# Replacements in a minibinder against 1,4-dihydroxy-2-naphthoyl-CoA hydrolase

The target is 1,4-dihydroxy-2-naphthoyl-CoA hydrolase from Marinobacterium.

Target sequence: MNAPLIYKRRPQWGDTDAAQIVYTGRIADYVLEAIDHFMREVLKMPWFELNIDEHIGTPFVSVKYDIFAPLTPRSELDCKVLVSKVGQTSVGFHVTIRNDDGLKCVEAKTVNVFVDNQSMTKIDIPDKYRDLLESYVKACGEIDD

Starting minibinder: MISIELRFDEDGKLRVKITLPDGREYNIEISEFKPTPNGLRAKVYIEEAGKEFEVEIDRDSNSLLFDAIREAAKLFS

Predicted complex (target, then binder):
């Protein structure tokens, strides 16, 4: 098991504003990419397939972004994904984005709930995903970033 | 530091809090979502300004949500 999972990507030129700094909206996209990468690598179920093949959605209940420093295409980004909470129907993610110098530029905290995406009603986290989430938390050992 | 917090409440409202580096906060409420041919229309209320207006939100784009937040922030810069 890859723990903690690190998603690596570099900002594109097109992601930057006139001051050559990544737009805030693109930062949110990087966080979503990191969580999707987690779904693929740890849960073995990409977000798309979870929705389409299993009819399970994980909509956001809350998201908080703390932005400490700008991002630029000069540096590759290490997007570390931690699971901060495994609830009955919800999962908490903690994503940090660090640049090549090791500086924490962004911290994002999310709460997602599992739903039947046809009825949009909350469901318990399916046992197979709960087991994988809990194993990931144990493997990470409560790493605080 | 800039902090942006979004919460989807069970009352059908999206609440956004923006905290600027100097500690100023803007509390924004987005509600009354209605379908349009291109996505959704919603009401935006900015607590600190006492202002309310409508925006169109593209259903497939998170950038419209962040654009709404950015526009609200401009009203107080």
């Amino acid at each position: 098991m890859n723990a903690p999972l690190i998603y690596k990507r570099r900002p594109q030129w097109g992601d930057t504003d006139a001051a050559q700094i990544v737009y805030t909206g693109r930062i949110a996209d990087y966080v979503l990419e990191a969580i999707d990468h987690f779904m693929r690598e740890v849960l073995k179920m990409p977000w798309f397939e979870l929705n389409i093949d299993e009819h399970i959605g994980t909509p956001f209940v809350s998201v908080k972004y703390d932005i400490f420093a700008p991002l630029t295409p000069r540096s590759e980004l290490d997007c570390k994904v931690l699971v901060s909470k495994v609830g009955q129907t919800s999962v908490g993610f903690h994503v940090t984005i660090r640049n090549d110098d090791g500086l924490k530029c962004v911290e994002a905290k999310t709460v997602n709930v599992f739903v039947d995406n046809q009825s949009m009603t909350k469901i318990d986290i399916p046992d197979k995903y709960r087991d994988l989430l809990e194993s990931y938390v144990k493997a990470c050992g409560e790493i605080d970033d | 530091m800039i902090s942006i917090e979004l919460r989807f409440d069970e009352d059908g409202k999206l609440r956004v809090k923006i905290t600027l580096p100097d500690g100023r906060e803007y509390n924004i409420e987005i509600s009354e979502f209605k379908p349009t041919p291109n996505g959704l229309r919603a009401k935006v209320y900015i607590e600190e300004a006492g202002k309310e207006f409508e925006v169109e939100i593209d259903r497939d784009s998170n950038s419209l949500l962040f654009d709404a937040i950015r526009e609200a922030a401009k009203l107080f810069s």

All structures and outcomes here are computed predictions, untested by experiment.

## Candidate 1

With Ile2Phe, Glu5Tyr and Glu10Lys, predicted affinity stays about level with the starting design, which remains the best so far. In the binder's first strand, Phe2 keeps the backbone hydrogen bond to target Ile67 and adds packing against it, while Tyr5 rests on target Lys64 as glutamate did. Loop position 10 stays off the interface. The pose shifts, and binder Arg7 gains contact with target Ser62 while binder Phe8 stops packing against target Val61, so gains and losses may cancel.

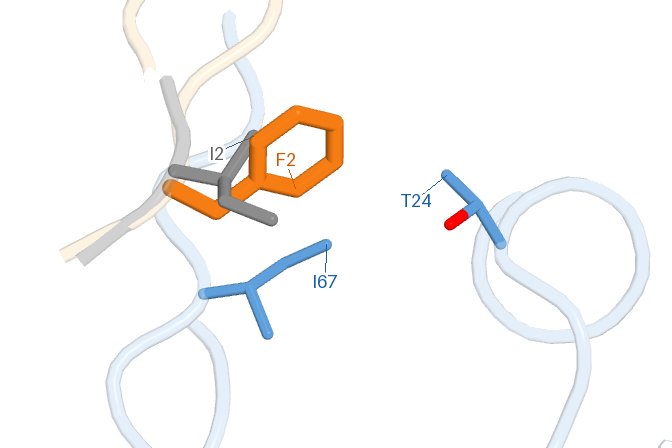
Ile2Phe near target Thr24 and Ile67, with the old side chain gray, the new one orange and target residues blue. These views use one predicted model apiece and draw its polar contacts as dashes; some don't hold up in repeat predictions, and the text doesn't count them.

## Candidate 2

Carrying Ser3Asp, Ile4Val and Glu5Lys, the binder is expected to bind far worse, and no reliable pose emerges. Ser3 had hydrogen-bonded to target Asp66, Ile4 had paired its backbone with target Tyr65, and Glu5 had lain against target Lys64. Asp3 and Lys5 would each face a like charge, so repulsion is a plausible cause.

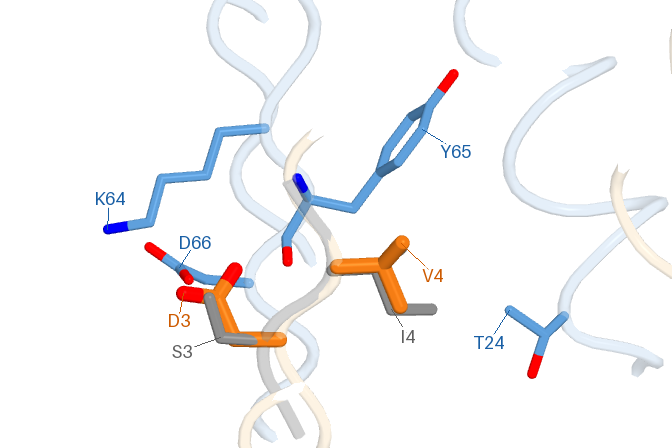
Ile4Val and Ser3Asp laid onto the earlier pose, near target Thr24, Lys64, Tyr65 and Asp66.

## Candidate 3

With Glu5Leu, Ala72Asn and Lys74Phe included, modelled binding closely tracks the best design so far, which stays in place. Leu5 still lies against target Lys64. The helix positions come into contact: Asn72 hydrogen-bonds to the backbone of target Phe60, and Phe74 meets target Gly57 and Met120. Binder Phe8 again loses its packing on target Val61, perhaps offsetting these additions.

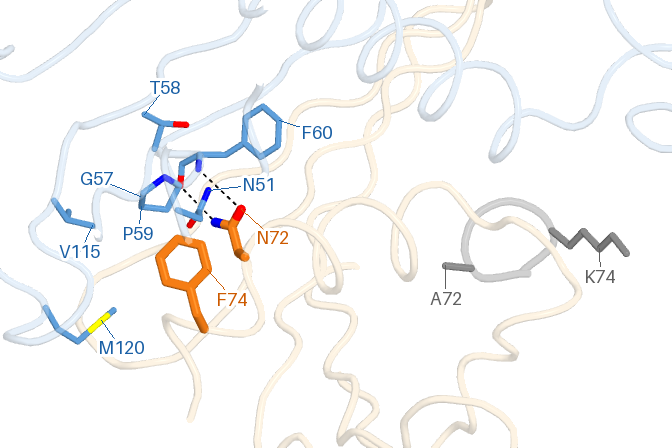
Lys74Phe and Ala72Asn, with the old binder laid onto the new pose, near target Gly57, Phe60 and Met120.

## Candidate 4

For predicted binding, Ile4Trp, Glu5Met and Leu6Gln are strongly detrimental. The model cannot place this binder with confidence. Previously, the backbones of Ile4 and Leu6 bonded to target Tyr65 and Val63, and Leu6 leaned on Tyr65. Bulky tryptophan may crowd this strand pairing, and polar glutamine may be a poor substitute for leucine's hydrophobic contact.

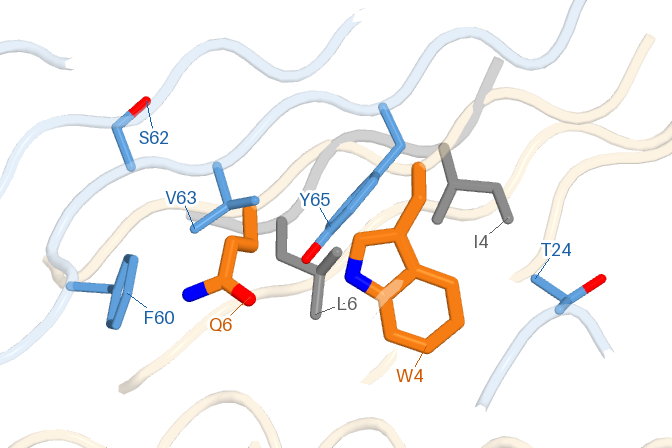
Leu6Gln and Ile4Trp near target Phe60, Val63 and Tyr65.

## Candidate 5

Incorporating Met1Phe, Ile2Gly and Glu10Phe is predicted to reduce affinity. Met1 had covered target Asp66 and Phe68. In a shifted pose, Phe1 instead bonds to the backbone of target Ile67 and touches Ile67, Ala69 and Pro70, while Phe10 only grazes the target. Gly2 keeps its backbone bond, but binder Ser3 loses its hydrogen bond to target Asp66. Flexible glycine may loosen the end of the strand.

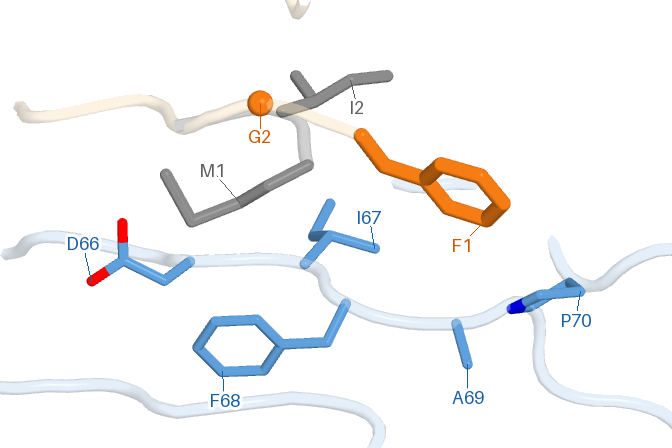
Met1Phe and Ile2Gly near target Asp66, Ile67, Phe68, Ala69 and Pro70.

## Candidate 6

With Ile2Asp, Ser3Asp and Leu6Met, predicted affinity falls sharply and the pose becomes uncertain. All three sit in the pairing strand, where the original residues bonded to target Ile67, Asp66 and Val63, respectively. As in candidate 2, Asp3 would face target Asp66. The recurrence supports charge repulsion, although neither candidate isolates it.

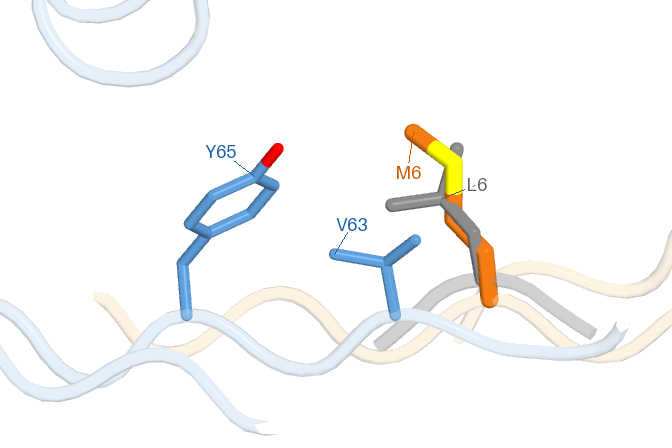
Leu6Met laid onto the earlier pose, near target Val63 and Tyr65.

## Candidate 7

Given Phe8Tyr, Phe66Tyr and Arg70Glu, the binder is expected to bind worse. Tyr8 keeps the backbone bond and packing with target Val61 but loses target Phe60, whose nonpolar ring may suit phenylalanine better. In the binder's helix, position 66 still makes no steady contact, and Glu70 gives up arginine's faint touch on target Gly25.

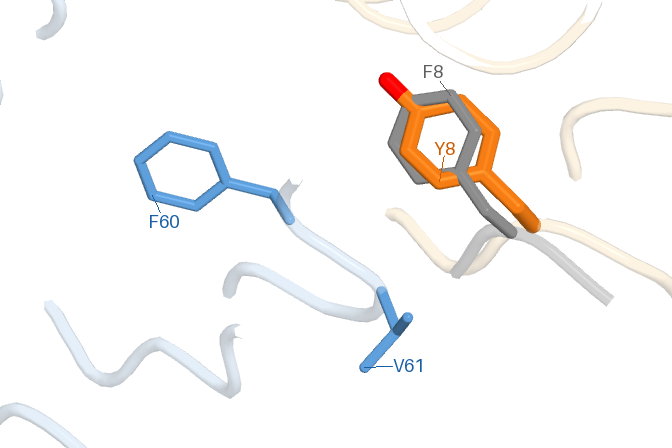
Phe8Tyr near target Phe60 and Val61.

## Candidate 8

With Glu5Leu, Leu64His and Phe66Leu included, the design is predicted to outbind the start, and it becomes the best design so far. Leu5 keeps the contact with target Lys64. Binder positions 64 and 66 previously had no steady partners, but loop residue His64 now meets target Gly25, and helix residue Leu66 meets target Thr24 and Tyr65.

The unchanged binder Asp67 also engages, touching target Tyr23 and Thr24 and hydrogen-bonding to the Thr24 backbone. The smaller side chain at binder position 66 may let the helix settle closer, forming a second patch beside the strand.

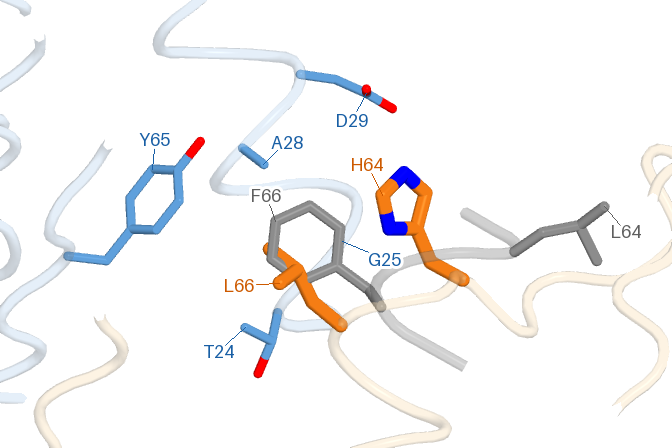
Phe66Leu and Leu64His near target Thr24, Gly25 and Tyr65.

## Candidate 9

As far as modelled binding goes, Leu5Glu, Asn62Asp and Ala73Val are beneficial, and all are carried forward. Restored Glu5 lies against target Lys64, where its negative charge may help. Loop residue Asp62 loses asparagine's slight contact with target Gly14, helix position 73 stays off the interface, and binder Leu66 loses target Tyr65. These contacts do not explain the gain, though they suggest Leu5 was not essential to the previous one.

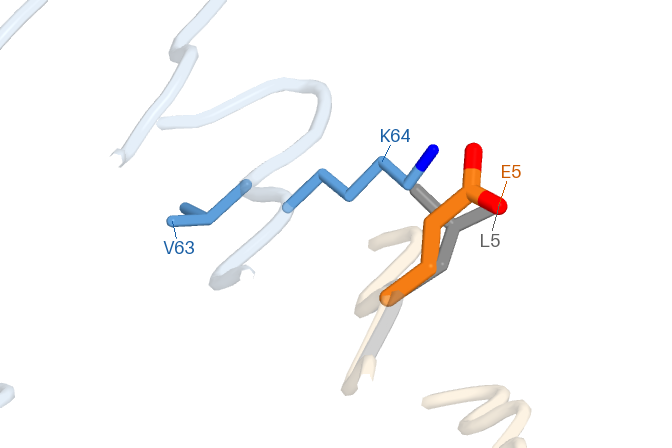
Leu5Glu near target Val63 and Lys64.

## Candidate 10

Incorporating Met1His, Ile4Val and Ser63Leu is expected to reduce affinity greatly. His1 keeps methionine's contacts and adds a hydrogen bond to target Asp66, while Val4 keeps the backbone bond to target Tyr65. Loop position 63, formerly free, now presses on target Gly25 and Arg26. Binder His64 loses target Gly25, and binder Asp67 stops packing against target Thr24. Leucine may be intruding on the second patch, though Val4 also appeared in the much weaker prediction for candidate 2.

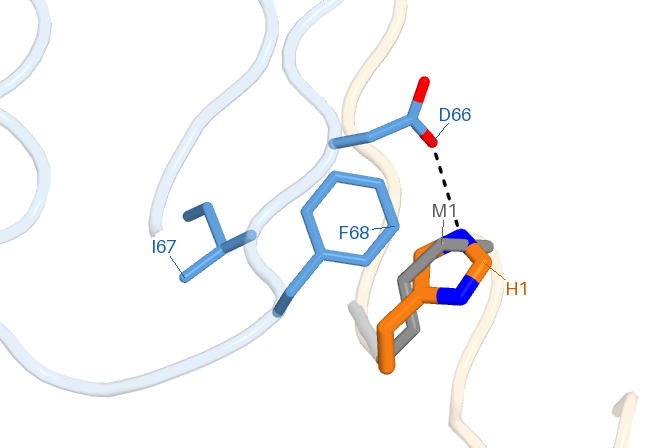
Met1His near target Asp66, Ile67 and Phe68.

## Candidate 11

With Ile2Leu, Glu5Lys and Arg7Tyr, predicted affinity drops steeply, leaving no dependable pose. Ile2 had bonded to the backbone of target Ile67, and Arg7 had only brushed target Val61 and Ser62. Lys5 again puts a positive charge opposite target Lys64, making it a reasonable suspect, although the other replacements may contribute.

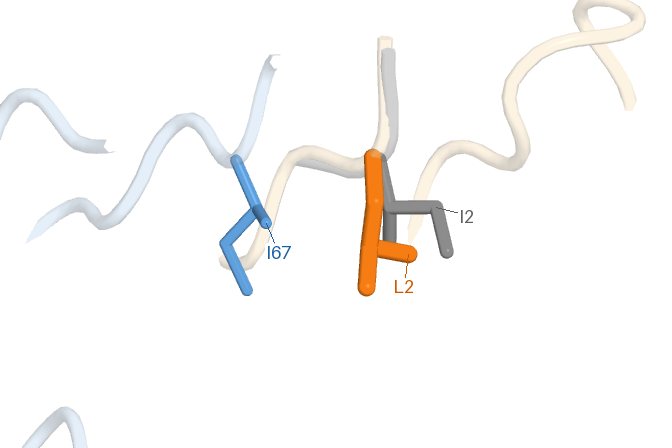
Ile2Leu laid onto the earlier pose, near target Ile67.

## Candidate 12

Carrying Glu5Leu, Leu66Ile and Asp67Ser, the binder is predicted to bind far worse. Leu5 holds its contact, and binder position 66 moves from target Thr24 to Gly25. Asp67 had packed against target Tyr23 and Thr24 and hydrogen-bonded to the backbones of Thr24 and Gly25, but Ser67 does none of this. Binder His64 and Arg70 also let go of target Gly25 and Thr24, respectively. A carboxylate is well suited to backbone NH groups at the start of a helix, so its loss plausibly undoes the patch.

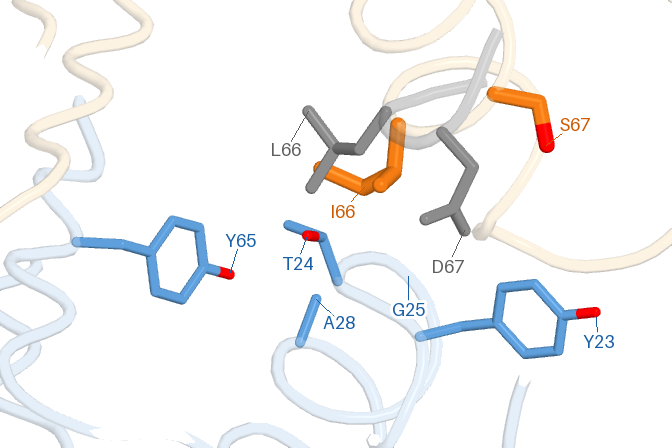
Asp67Ser and Leu66Ile near target Tyr23, Thr24, Gly25 and Tyr65.

## Candidate 13

With Glu5Leu, His64Leu and Asp67Leu included, modelled binding falls far short of the best design so far. Leu5 still meets target Lys64, but neither Leu64 nor Leu67 holds the target, and binder Leu66 and Arg70 both lose target Thr24. Leucine resembles aspartate in shape but its side chain cannot accept hydrogen bonds, suggesting that shape alone is insufficient here.

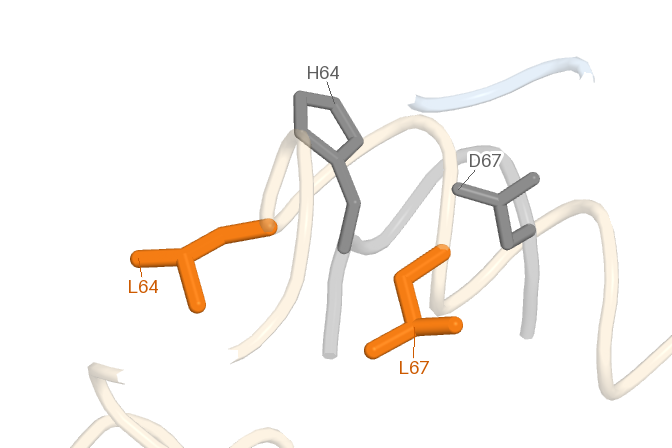
Asp67Leu and His64Leu, with the old binder laid onto the new pose and no target residue close enough to draw.

## Candidate 14

For predicted binding, Glu5Pro, Leu6Ser and Asp67Arg are highly detrimental. The binder adopts a different pose in which none of these positions has a steady partner. Proline distorts strands, serine lacks leucine's surface for target Tyr65, and arginine reverses the charge beside target Thr24 and Gly25. Both patches are probably compromised.

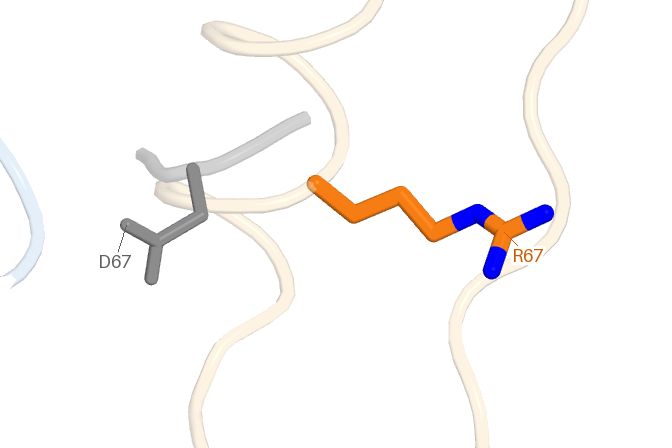
Asp67Arg, with the old binder laid onto the new pose and no target residue close enough to draw.

## Candidate 15

Incorporating Glu5Ala, Leu6Phe and Asp67Arg is expected to cut affinity sharply. Ala5 and Phe6 keep their predecessors' contacts, but Arg67 touches only target Tyr23 and loses aspartate's hydrogen bonds. As the pose shifts, binder His64 leaves target Gly25, and binder Phe76 takes over from Phe8 in packing against target Phe60 and Val61. Binder Leu75 reaches target Leu32, yet the new packing apparently cannot make up for the losses.

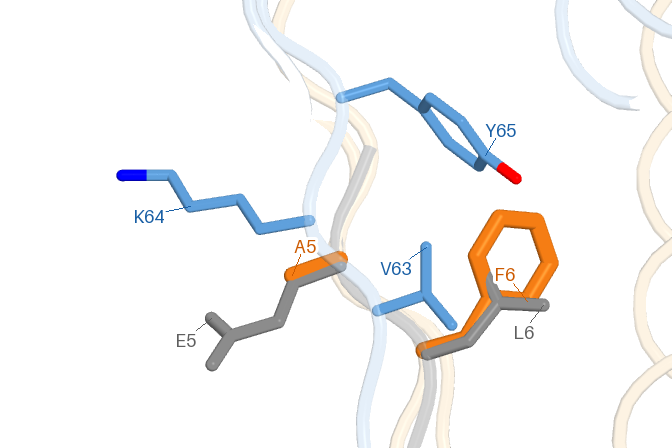
Leu6Phe and Glu5Ala near target Val63, Lys64 and Tyr65.

## Candidate 16

With Ser3Arg, Leu66Ile and Phe76Val, predicted affinity improves, and all three are kept. Arg3 turns serine's hydrogen bond to target Asp66 into a salt bridge. It also lies against target Lys64, a like charge that binder Glu5 may help offset. Ile66 keeps target Thr24 and regains Tyr65, while helix position 76 remains off the interface. The salt bridge and added packing are both plausible contributors, and Ile66's presence here points further toward Asp67Ser as the trouble in candidate 12.

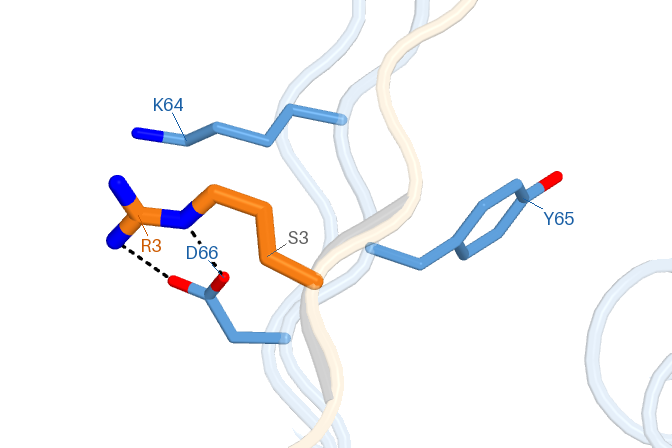
Ser3Arg near target Lys64, Tyr65 and Asp66.

## The resulting design

Candidate 16 is the best overall, with a confidently modelled interface and far better predicted binding than the start. It carries Ser3Arg, Asn62Asp, Leu64His, Phe66Ile, Ala73Val and Phe76Val.

Final sequence: MIRIELRFDEDGKLRVKITLPDGREYNIEISEFKPTPNGLRAKVYIEEAGKEFEVEIDRDSDSHLIDAIREAVKLVS

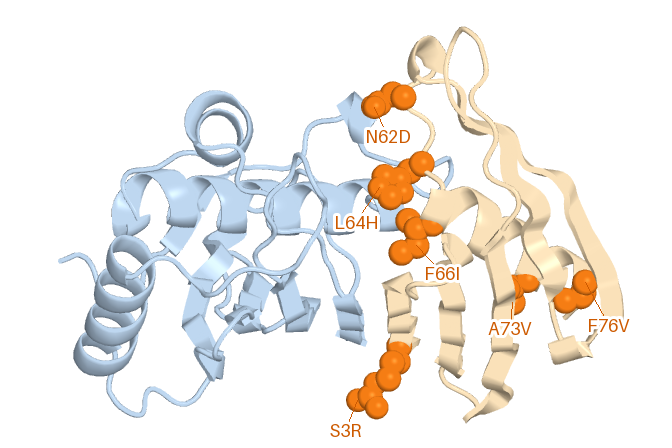
The final complex, with the target pale blue, the binder pale orange and side chains that differ from the start as orange spheres.

## What this target wants from a binder

The predictions favor an intact strand in which binder positions 2, 4, 6 and 8 pair their backbones with target Ile67, Tyr65, Val63 and Val61. The preferred side chains are hydrophobic: Ile2, Ile4 and Leu6, with the latter two against target Tyr65, and Phe8 against target Phe60 and Val61. Binder Met1 covers target Asp66 and Phe68. Complementary charges are favored at Arg3, facing target Asp66, and Glu5, facing target Lys64, although position 5 also tolerates leucine or tyrosine.

They also favor a second patch on target Tyr23, Thr24 and Gly25. Binder Asp67 appears central through its hydrogen bonds to the target backbone, supported by His64, Arg70 and an aliphatic residue at position 66.

Because replacements come in groups, individual blame remains an inference. The predictions nonetheless argue against aspartate at binder position 3, lysine at 5, glycine or proline in the pairing strand, bulk at 63, and replacing Ile4, Leu6 or Asp67. They give little reason to add peripheral contacts at the expense of either patch.